# Designing a nanobody against a Stage 0 sporulation protein A homolog

The target is the Stage 0 sporulation protein A homolog from Clostridia bacterium.

Target sequence: MEKARVLIVDDQEGVRQLLQETCLLLGYEAMTAKSGLEALDLVQKHNFQIALVDMKMPGLNGLSTTERLLATGKHLNIIVMSGFCDGESEISELSSHLEIAAVMKKPFDLEELKVVLEKNISK

Starting nanobody, numbered sequentially rather than by an antibody scheme: QVQLQESGGGLVQAGGSLRLSCAASGSISSFDYMGWYRQAPGKQRELVAVISSGKAIYADSVKGRFTISRDNAKNTVYLQMDSLRPEDTAVYYCNAFYFGDGFYQYWGQGTQVTVSS

Predicted complex (target, then binder):
Amino acid sequence: MEKARVLIVDDQEGVRQLLQETCLLLGYEAMTAKSGLEALDLVQKHNFQIALVDMKMPGLNGLSTTERLLATGKHLNIIVMSGFCDGESEISELSSHLEIAAVMKKPFDLEELKVVLEKNISK
Amino acid sequence: QVQLQESGGGLVQAGGSLRLSCAASGSISSFDYMGWYRQAPGKQRELVAVISSGKAIYADSVKGRFTISRDNAKNTVYLQMDSLRPEDTAVYYCNAFYFGDGFYQYWGQGTQVTVSS
């Protein structure tokens, strides 16, 4: 009955701000986390339907963050954002071991973001 | 180094139109995202429109009235503002993002738009 809530996990403030504001324009509520550890803290305090998780972050990286988010047992659809330097093998490993909803390669088109969010909000 | 310069602001009567331009100069010839923000006095800055290579997204308050577009040959983004209302009065800022070998974000200095009743 409320807007779906998206968690944005990325260590770069500009990316967090852009994605948060874009999600708001698309009709979602959005919160940001600057690290995987902050993301884990936020999911303990708030319910999210979707998390956008950057693959490369200092400290707890995107793979480890995704593993821990899934281990919480919360119903959360995880979309991984892969960067320019991420290898096919890292993405293949992620997909083979973890139940992720999608992978988006940065920079992704805004229509791709809209469609991926729409597909994953109902499930 | 990259600089963004807005132009085209000014005073206009309600119902009128303005076209803002933001020209980028410097070493980056193609941005991944470009957008327009606005900030009215005493309010938080808000995203008005953002465009990637394929699609634009607009705030609900401006849908159907504003159109964002870009001209890559001129490294310029535009905001066509039609059917202007007094609540559109704000400083409008251009913003651009580049995902080269890292993340780069750039802002313009802003241009004033004032819509009189």
């Amino acid at each position: 009955m409320e807007k779906a809530r998206v968690l944005i996990v990325d260590d770069q403030e500009g990316v967090r701000q852009l994605l948060q504001e874009t999600c708001l324009l698309l009709g979602y509520e959005a919160m940001t986390a600057k690290s995987g550890l902050e993301a884990l803290d936020l999911v303990q305090k708030h319910n999210f339907q979707i998390a956008l998780v950057d693959m490369k972050m200092p400290g707890l990286n995107g793979l480890s963050t995704t593993e821990r988010l899934l281990a919480t047992g919360k119903h959360l659809n995880i979309i991984v954002m892969s960067g320019f330097c991420d290898g096919e093998s890292e993405i293949s490993e992620l997909s083979s071991h973890l139940e992720i909803a999608a992978v988006m390669k940065k920079p992704f088109d805004l229509e791709e973001l809209k469609v991926v969010l729409e597909k994953n909000i109902s499930k | 180094q990259v600089q963004l310069q807005e132009s085209g602001g000014g005073l206009v009567q309600a119902g009128g139109s303005l076209r803002l331009s933001c020209a980028a100069s410097g070493s980056i010839s193609s941005f991944d995202y470009m957008g327009w923000y606005r900030q009215a006095p005493g309010k938080q800055r808000e995203l008005v429109a953002v465009i990637s290579s394929g699609k634009a997204i607009y705030a609900d308050s401006v849908k159907g009235r504003f159109t964002i577009s870009r001209d890559n040959a001129k490294n310029t983004v535009y905001l066509q503002m039609d059917s202007l209302r007094p609540e559109d009065t704000a400083v409008y800022y251009c913003n651009a993002f580049y995902f080269g070998d890292g993340f780069y974000q750039y802002w313009g200095q802003g241009t004033q738009v004032t819509v009189s009743s």

All structures and outcomes here are computed predictions, and none has been checked by experiment.

## CDR1 and CDR2 around the target's Pro107 to Leu110

Problem. The binder's Tyr33, in CDR1, rests against the target's Leu18, Pro107 and Leu110 and hydrogen bonds to the backbone of Phe108. What does Y33V do?

Solution. The modelled interface deteriorates sharply, and the starting design remains the running best. The candidate cannot be placed reliably on the target, so there are no new contacts to read. Valine may be too short to fill the space that tyrosine leaves.

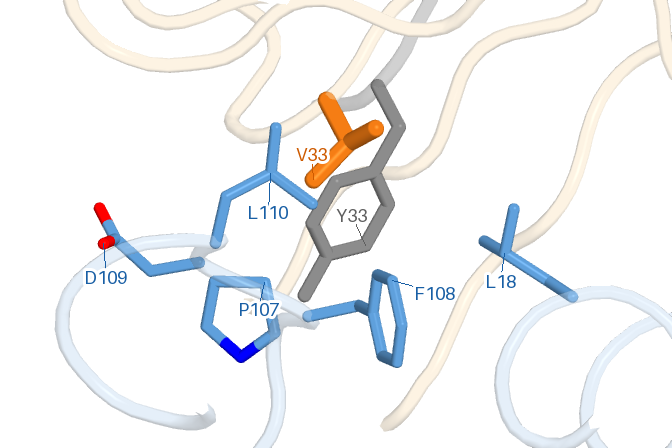
Y33V, with the old side chain in gray, the new one in orange and the target's Leu18, Pro107, Phe108, Asp109 and Leu110 in blue. Each close-up shows one of several predicted models, with close polar atoms joined by dashes; the discussion ignores those that don't recur across predictions.

Problem. In CDR2, the binder's Val50 touches the target's Leu110. How does V50F fare?

Solution. The modelled interface deteriorates greatly, and the change is dropped. No trustworthy arrangement of the complex emerges. A plausible reason is that the space beside the target's Leu110 accepts a small hydrophobic group but has no room for a ring.

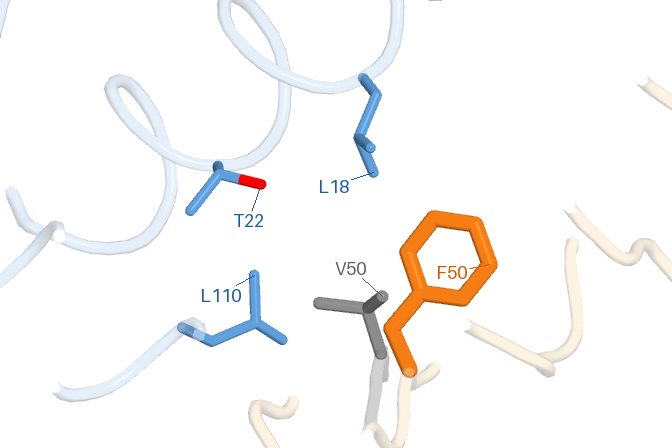
V50F beside the target's Leu18, Thr22 and Leu110.

Problem. The binder's Ile57, also in CDR2, lies against the target's Leu25, Leu26 and Leu110. What follows from I57L?

Solution. The modelled interface improves, and this candidate becomes the running best. Leu57 keeps those contacts and also reaches the target's Thr22. Leucine is the same size as isoleucine but branches farther from the backbone, which may fit this hydrophobic, helical surface better in the present design.

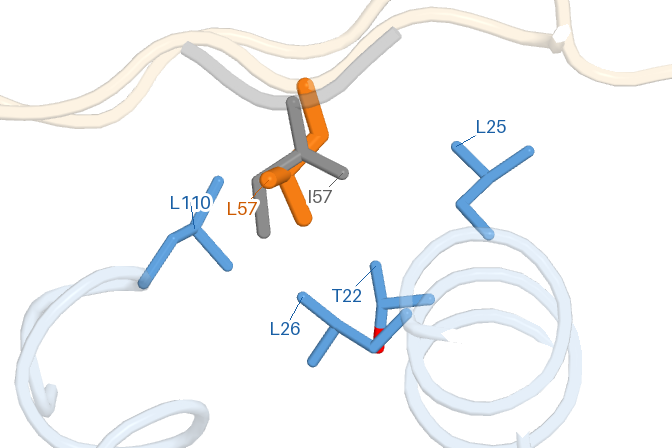
I57L among the target's Thr22, Leu25, Leu26 and Leu110.

Problem. Ser53 in the binder's CDR2 hydrogen bonds to the target's Asp109. What is the effect of S53N?

Solution. There is a large deterioration in the modelled interface, so serine stays. Asn53 only grazes Asp109. The binder's Ser52 and Gly54 also lose their hydrogen bonds to that aspartate, and Ser52 loses its bond to the backbone of the target's Leu110. A new bond from the binder's Phe103 backbone to the target's Gln12 does not compensate. The longer side chain probably displaces a closely fitted turn.

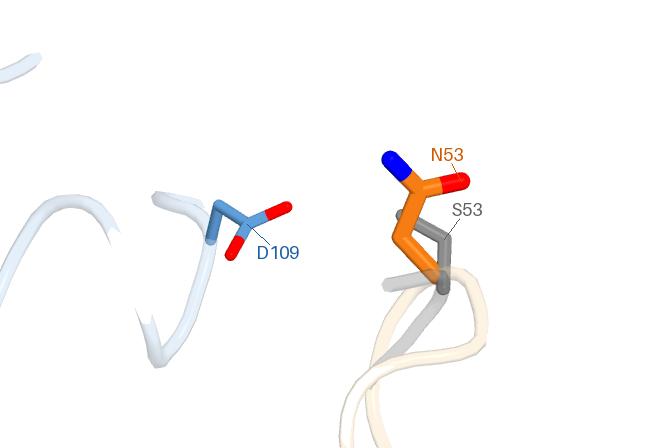
S53N next to the target's Asp109.

Problem. In the running best, the binder's Tyr33 contacts the target's Leu18 and Leu110 and bonds to the Phe108 backbone. What happens with Y33I?

Solution. The modelled interface holds about level, and the change is not kept. Ile33 retains only the Leu18 contact. The binder's Gly54 loses its bond to the target's Asp109, while the binder's Phe99 trades the target's Val15 for Phe108. The tyrosine hydrogen bond therefore seems dispensable. Isoleucine may supply bulk that valine lacks, although the two are tested in different backgrounds.

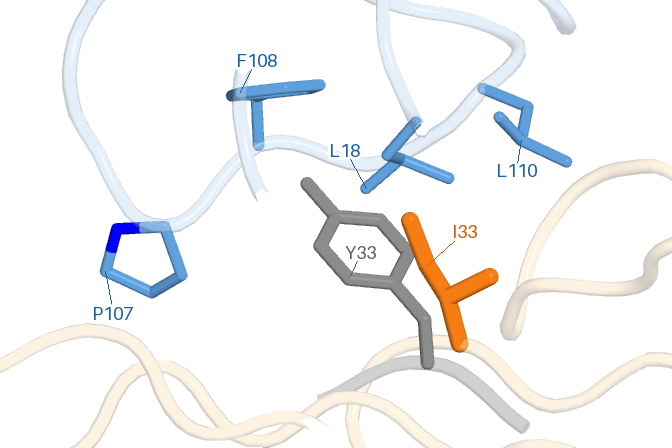
Y33I with the target's Leu18, Pro107, Phe108 and Leu110.

Problem. The binder's Asp32, in CDR1, sits against the target's Pro107. How does the design respond to D32N?

Solution. The modelled interface improves, and D32N joins I57L in the running best. Asn32 still touches Pro107, and the differences appear in CDR3. There Phe99 exchanges the target's Pro107 for Leu19 and Phe108, and the Gly100 backbone bonds to the target's Lys106. Removing a charge while keeping a small polar group may let the neighbouring loops settle differently in this design.

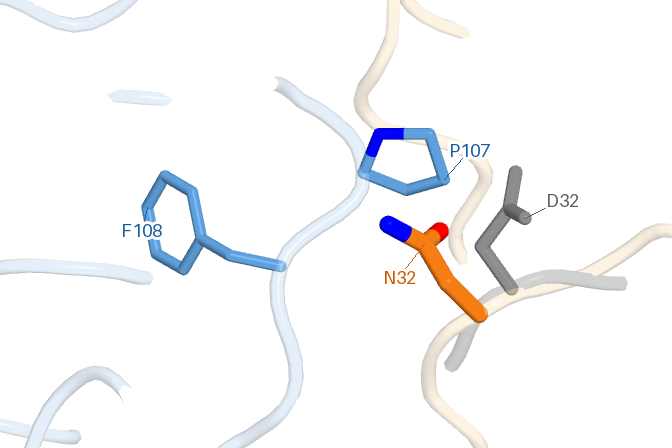
D32N near the target's Pro107 and Phe108.

## CDR3 and CDR1 along the target's Gln12 to Leu18

Problem. Phe103 in the binder's CDR3 covers the target's Gly14 and Val15, near the start of a helix. What comes of adding a hydroxyl through F103Y?

Solution. The modelled interface is essentially unchanged, and the running best stands. Tyr103 extends to the target's Gln12, and the binder's Phe97 gains contact with Gly14 and Val15. However, the binder's Asp101 comes close to the target's Asp86, and repulsion between these like charges may offset the gains.

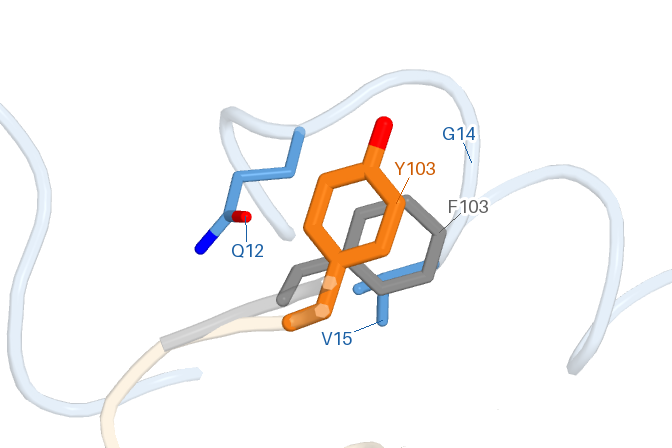
F103Y alongside the target's Gln12, Gly14 and Val15.

Problem. With Asn32 now beside it, the binder's Tyr33 still meets the target's Leu18 and Leu110 and bonds to the Phe108 backbone. What does Y33I do in this setting?

Solution. Again the modelled interface stays about level, and tyrosine is retained. Ile33 touches both leucines but cannot make the hydrogen bond. Good hydrophobic contact from an aliphatic side chain appears able to stand in for what tyrosine offers.

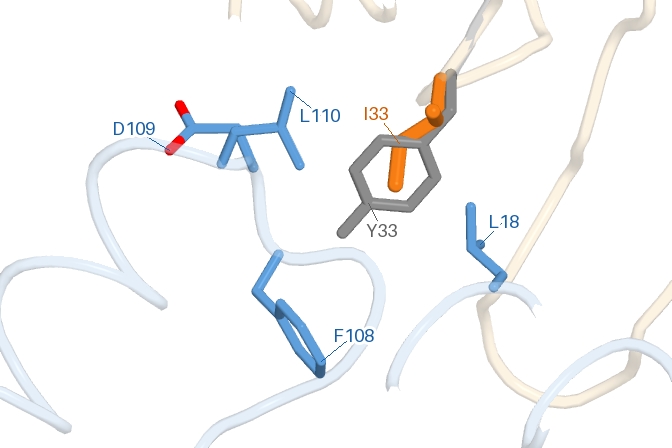
Y33I with the target's Leu18, Phe108, Asp109 and Leu110.

Problem. A candidate combines F103Y and Y104S in CDR3. The binder's Phe103 lies over the target's Gly14 and Val15, whereas Tyr104 has no lasting contact with the target. What is the result?

Solution. The modelled interface is much as before, and neither change is adopted. Tyr103 again adds the target's Gln12, and the binder's Phe97 again reaches Gly14 and Val15. Ser104 finds no consistent partner. The resemblance to F103Y alone suggests that position 104 matters little here.

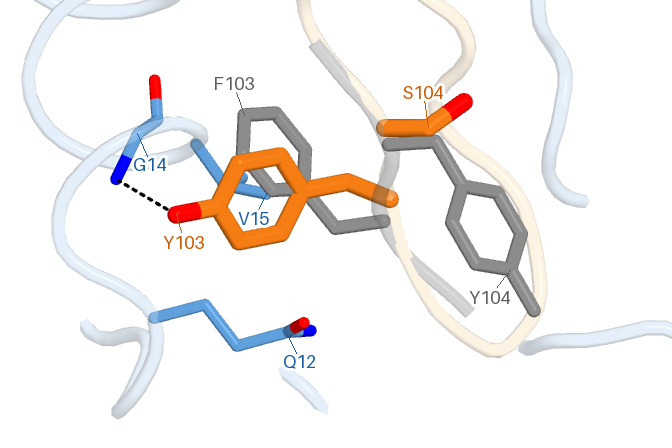
F103Y and Y104S, shown with the target's Gln12, Gly14 and Val15.

Problem. Another CDR3 candidate combines Y98Q and F103Y. The binder's Tyr98 has no lasting contact with the target, while Phe103 lies over the target's Gly14 and Val15. How does this pair fare?

Solution. The modelled interface improves, and both changes enter the running best. Tyr103 touches the target's Gln12, Gly14 and Val15 and now hydrogen bonds to the Gly14 backbone. The binder's Phe97 gains Gly14 and Val15, and its Phe99 returns from the target's Leu19 to Pro107. The binder's Gly100 and Asp101 release the target's Lys106 and Gly83, respectively.

Because F103Y alone makes no clear difference in the same background, Y98Q seems to matter, by itself or together with Tyr103. Gln98 does not steadily touch the target, so it may act through the shape of the loop.

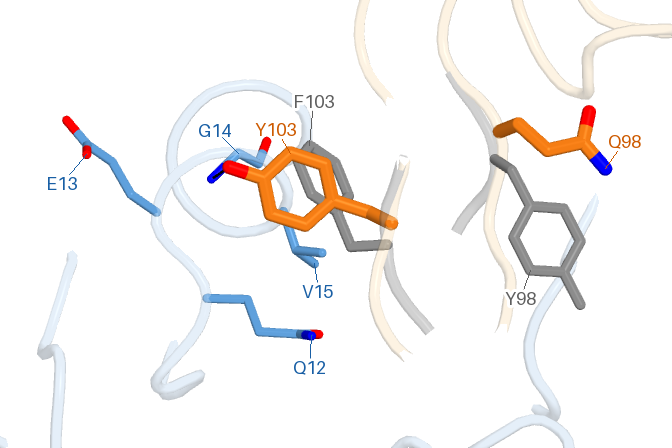
Y98Q and F103Y, shown with the target's Gln12, Glu13, Gly14 and Val15.

## CDR2 at the target's Leu25 and Leu26

Problem. The binder's Tyr58, in CDR2, only brushes the target's Leu25. What does a larger ring do in Y58W?

Solution. The modelled interface shows no real shift, so Tyr58 remains. Trp58 is just as marginal against Leu25, and the binder's Phe97 loses touch with the target's Gly14. This position probably lies too near the edge for extra bulk to be buried.

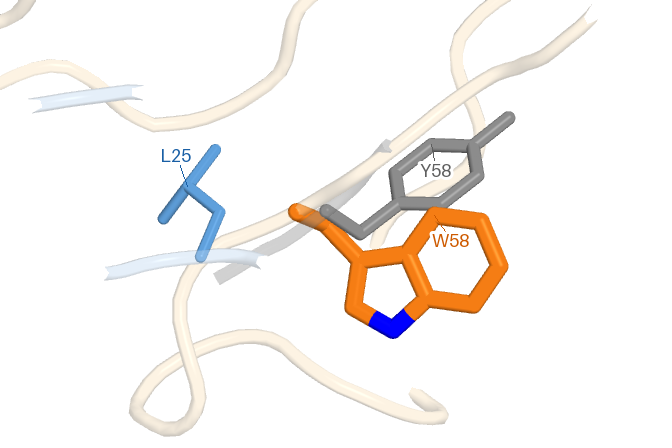
Y58W near the target's Leu25.

Problem. The binder's Leu57 contacts the target's Leu25, Leu26 and Leu110, and its Phe97 contacts the target's Gly14, Val15 and Leu18. What happens when L57F and F97H come together?

Solution. The modelled interface deteriorates severely, and both are discarded. Phe57 swaps the target's Leu25 for Glu111, and His97 keeps only Leu18. The binder's Lys55 loses its Leu110 contact and its salt bridge to Glu111, and the binder's Ser53 loses its backbone bond to the target's Asp109. The bulky ring may crowd CDR2 while the more polar histidine covers less of the helix, but this candidate cannot separate the effects.

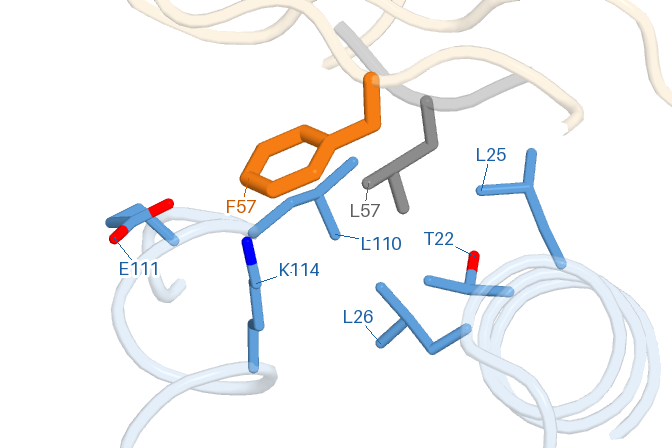
L57F among the target's Thr22, Leu25, Leu26, Leu110, Glu111 and Lys114.

Problem. L57W replaces only the binder's Leu57, where it meets the target's Leu25, Leu26 and Leu110. What is the outcome?

Solution. A steep deterioration of the modelled interface leaves the running best as it is. The prediction gives no dependable placement for the nanobody. Tryptophan is hydrophobic but is probably too large for the space among these leucines.

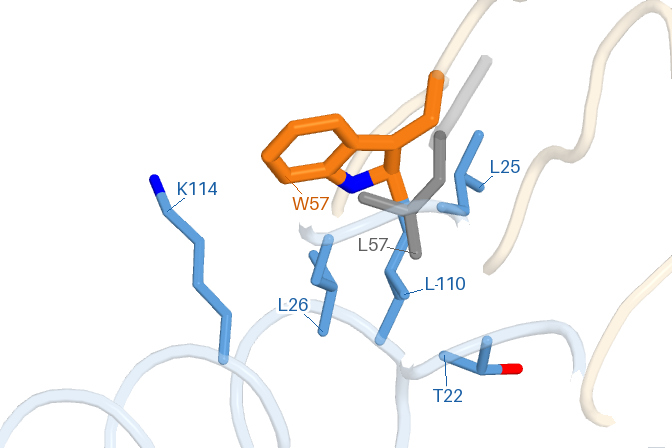
L57W with the target's Thr22, Leu25, Leu26, Leu110 and Lys114.

Problem. Glutamine is closer in size to the binder's Leu57, which touches those same target leucines. How does L57Q fare?

Solution. Here too the modelled interface deteriorates greatly, and leucine stays. The complex is too uncertain for contacts to be assigned. Burying a polar amide among leucine side chains, which offer it no hydrogen bonds, is likely to be costly.

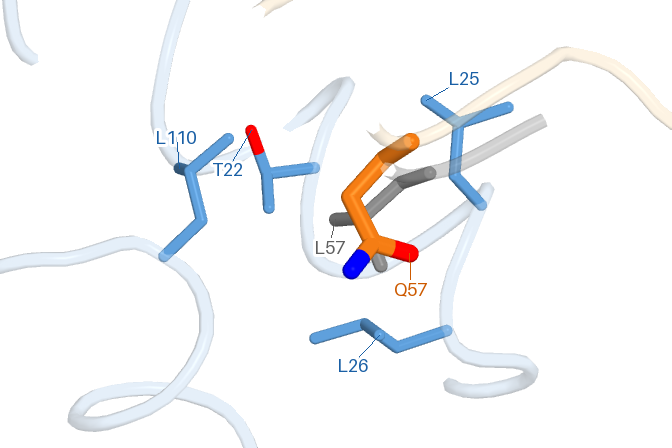
L57Q facing the target's Thr22, Leu25, Leu26 and Leu110.

Problem. L57P puts a compact nonpolar ring where the binder's Leu57 meets the target's Leu25, Leu26 and Leu110. What follows?

Solution. The modelled interface deteriorates sharply, and the change is set aside. Pro57 touches the same leucines, and the binder's Asp101 gains the target's Phe84. Yet the binder's Lys55 comes away from the target's Leu110 and Glu111, losing its salt bridge. Proline restricts the backbone, so it may distort CDR2 even while preserving its own contacts.

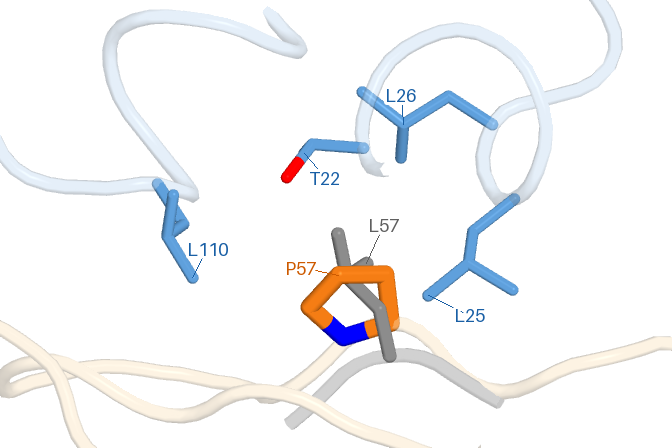
L57P beside the target's Thr22, Leu25, Leu26 and Leu110.

Problem. N32D and L57I together restore two starting residues. At this point the binder's Asn32 only skims the target's Pro107, while Leu57 lies against the target's Leu25, Leu26 and Leu110. What does the reversal do?

Solution. It leaves the modelled interface about the same, and the running best keeps Asn32 and Leu57. Asp32 rests on Pro107, and Ile57 meets the same leucines. The contacts do not explain why the earlier advantages fail to show. They may depend on the background, which now includes Gln98 and Tyr103 in CDR3.

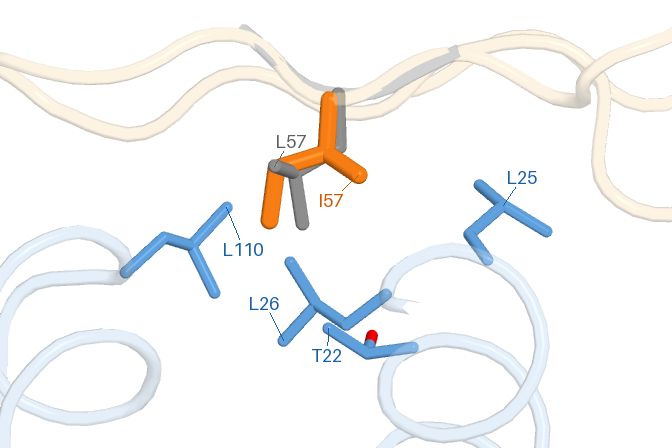
L57I with the target's Thr22, Leu25, Leu26 and Leu110.

## CDR1 and CDR3 around the target's Leu18 and Pro107

Problem. The binder's Tyr33 touches the target's Leu18 and Leu110 and bonds to the Phe108 backbone. What happens when Y33F removes its hydroxyl?

Solution. The modelled interface deteriorates, so tyrosine is kept. Phe33 retains both leucines and adds the target's Asp109, but the Phe108 bond is gone. The binder's Ser52 and the backbone of Ser53 lose their bonds to Asp109. In CDR3, Phe99 leaves the target's Pro107, although Gly100 and Asp101 gain contacts. A full ring without its hydroxyl may sit poorly against this polar loop, in a way that the smaller isoleucine avoids.

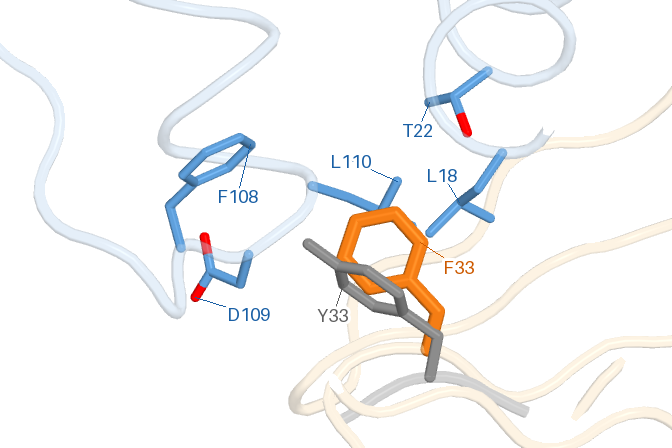
Y33F among the target's Leu18, Thr22, Phe108, Asp109 and Leu110.

Problem. The binder's Asn32 makes only glancing contact with the target's Pro107. What is the effect of a hydrophobic replacement, N32L?

Solution. The modelled interface deteriorates heavily, and asparagine remains. No convincing placement of the nanobody is found. Since aspartate and asparagine are both accepted, this position may need a small polar group to support the shape of CDR1.

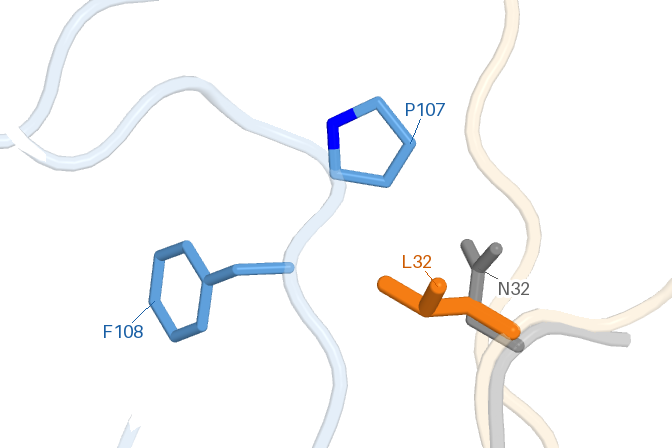
N32L near the target's Pro107 and Phe108.

Problem. F97H and G102S both alter CDR3. The binder's Phe97 covers the target's Gly14, Val15 and Leu18, and its Gly102 just brushes the target's Gln12. How does this candidate fare?

Solution. The modelled interface deteriorates, and neither change is carried forward. His97 touches only Leu18, and Ser102 remains marginal. The binder's Tyr103 loses its Gln12 contact and its bond to Gly14, while its Asp101 gains the target's Gly83 and Phe84. Both candidates containing His97 show the same reduced coverage of the helix, which makes it a suspect, but neither tests it alone.

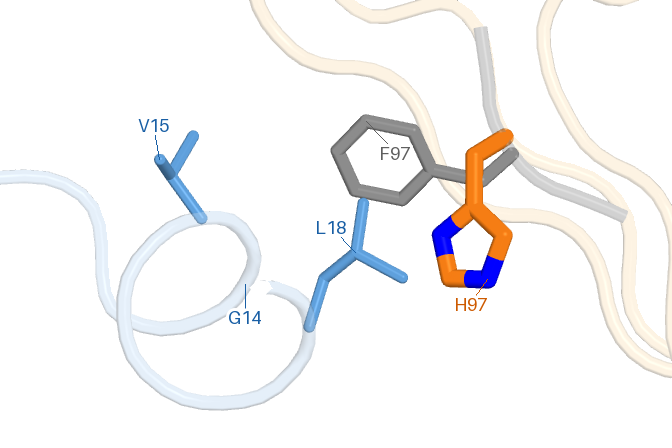
F97H against the target's Gly14, Val15 and Leu18.

## The interface as a whole

The overall best design carries D32N, I57L, Y98Q and F103Y. Its modelled interface improves greatly on that of the starting nanobody and is predicted with confidence.

Final sequence: QVQLQESGGGLVQAGGSLRLSCAASGSISSFNYMGWYRQAPGKQRELVAVISSGKALYADSVKGRFTISRDNAKNTVYLQMDSLRPEDTAVYYCNAFQFGDGYYQYWGQGTQVTVSS

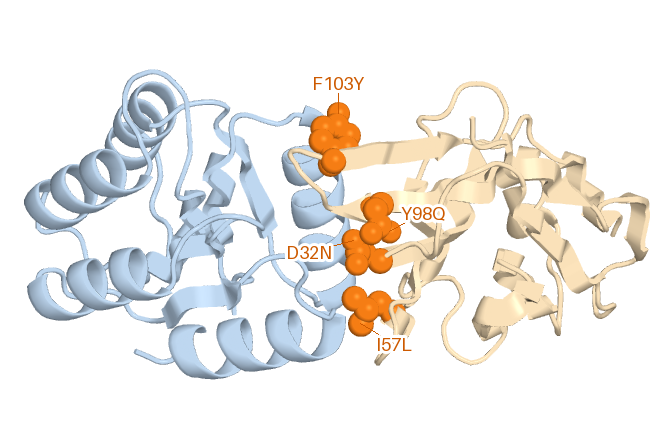
The final complex, with the target in pale blue, the binder in pale orange and the side chains that differ from the start as orange spheres.

The predictions favor closely sized hydrophobic side chains against the target's leucines. The binder's Val50 suits the target's Leu110, and leucine at binder position 57 suits Leu25, Leu26 and Leu110, with isoleucine comparable in the final background when paired with Asp32. The binder's Tyr33 spans the target's Leu18 and Leu110 and bonds to the Phe108 backbone, though isoleucine does about as well where tried. The framework's Tyr37 and Leu47, never varied, meet the target's Glu21, and Leu47 also reaches Leu25.

At the target's Asp109, the predictions favor the small residues of the binder's Ser52, Ser53 and Gly54 turn, which supply hydrogen bonds, followed by Lys55 to pair with the target's Glu111. In CDR3 they favor aromatic rings: Phe97 over the target's Gly14, Val15 and Leu18, Phe99 between Val15 and the target's Lys106 to Phe108 loop, and Tyr103, accompanied by Gln98, bonding to the Gly14 backbone.

The changes to avoid in the binder, by these predictions, are phenylalanine at 50, asparagine at 53, valine or phenylalanine at 33, leucine at 32, and tryptophan, glutamine or proline at 57. Phenylalanine at 57 and histidine at 97 are also doubtful, though each is seen only alongside another change.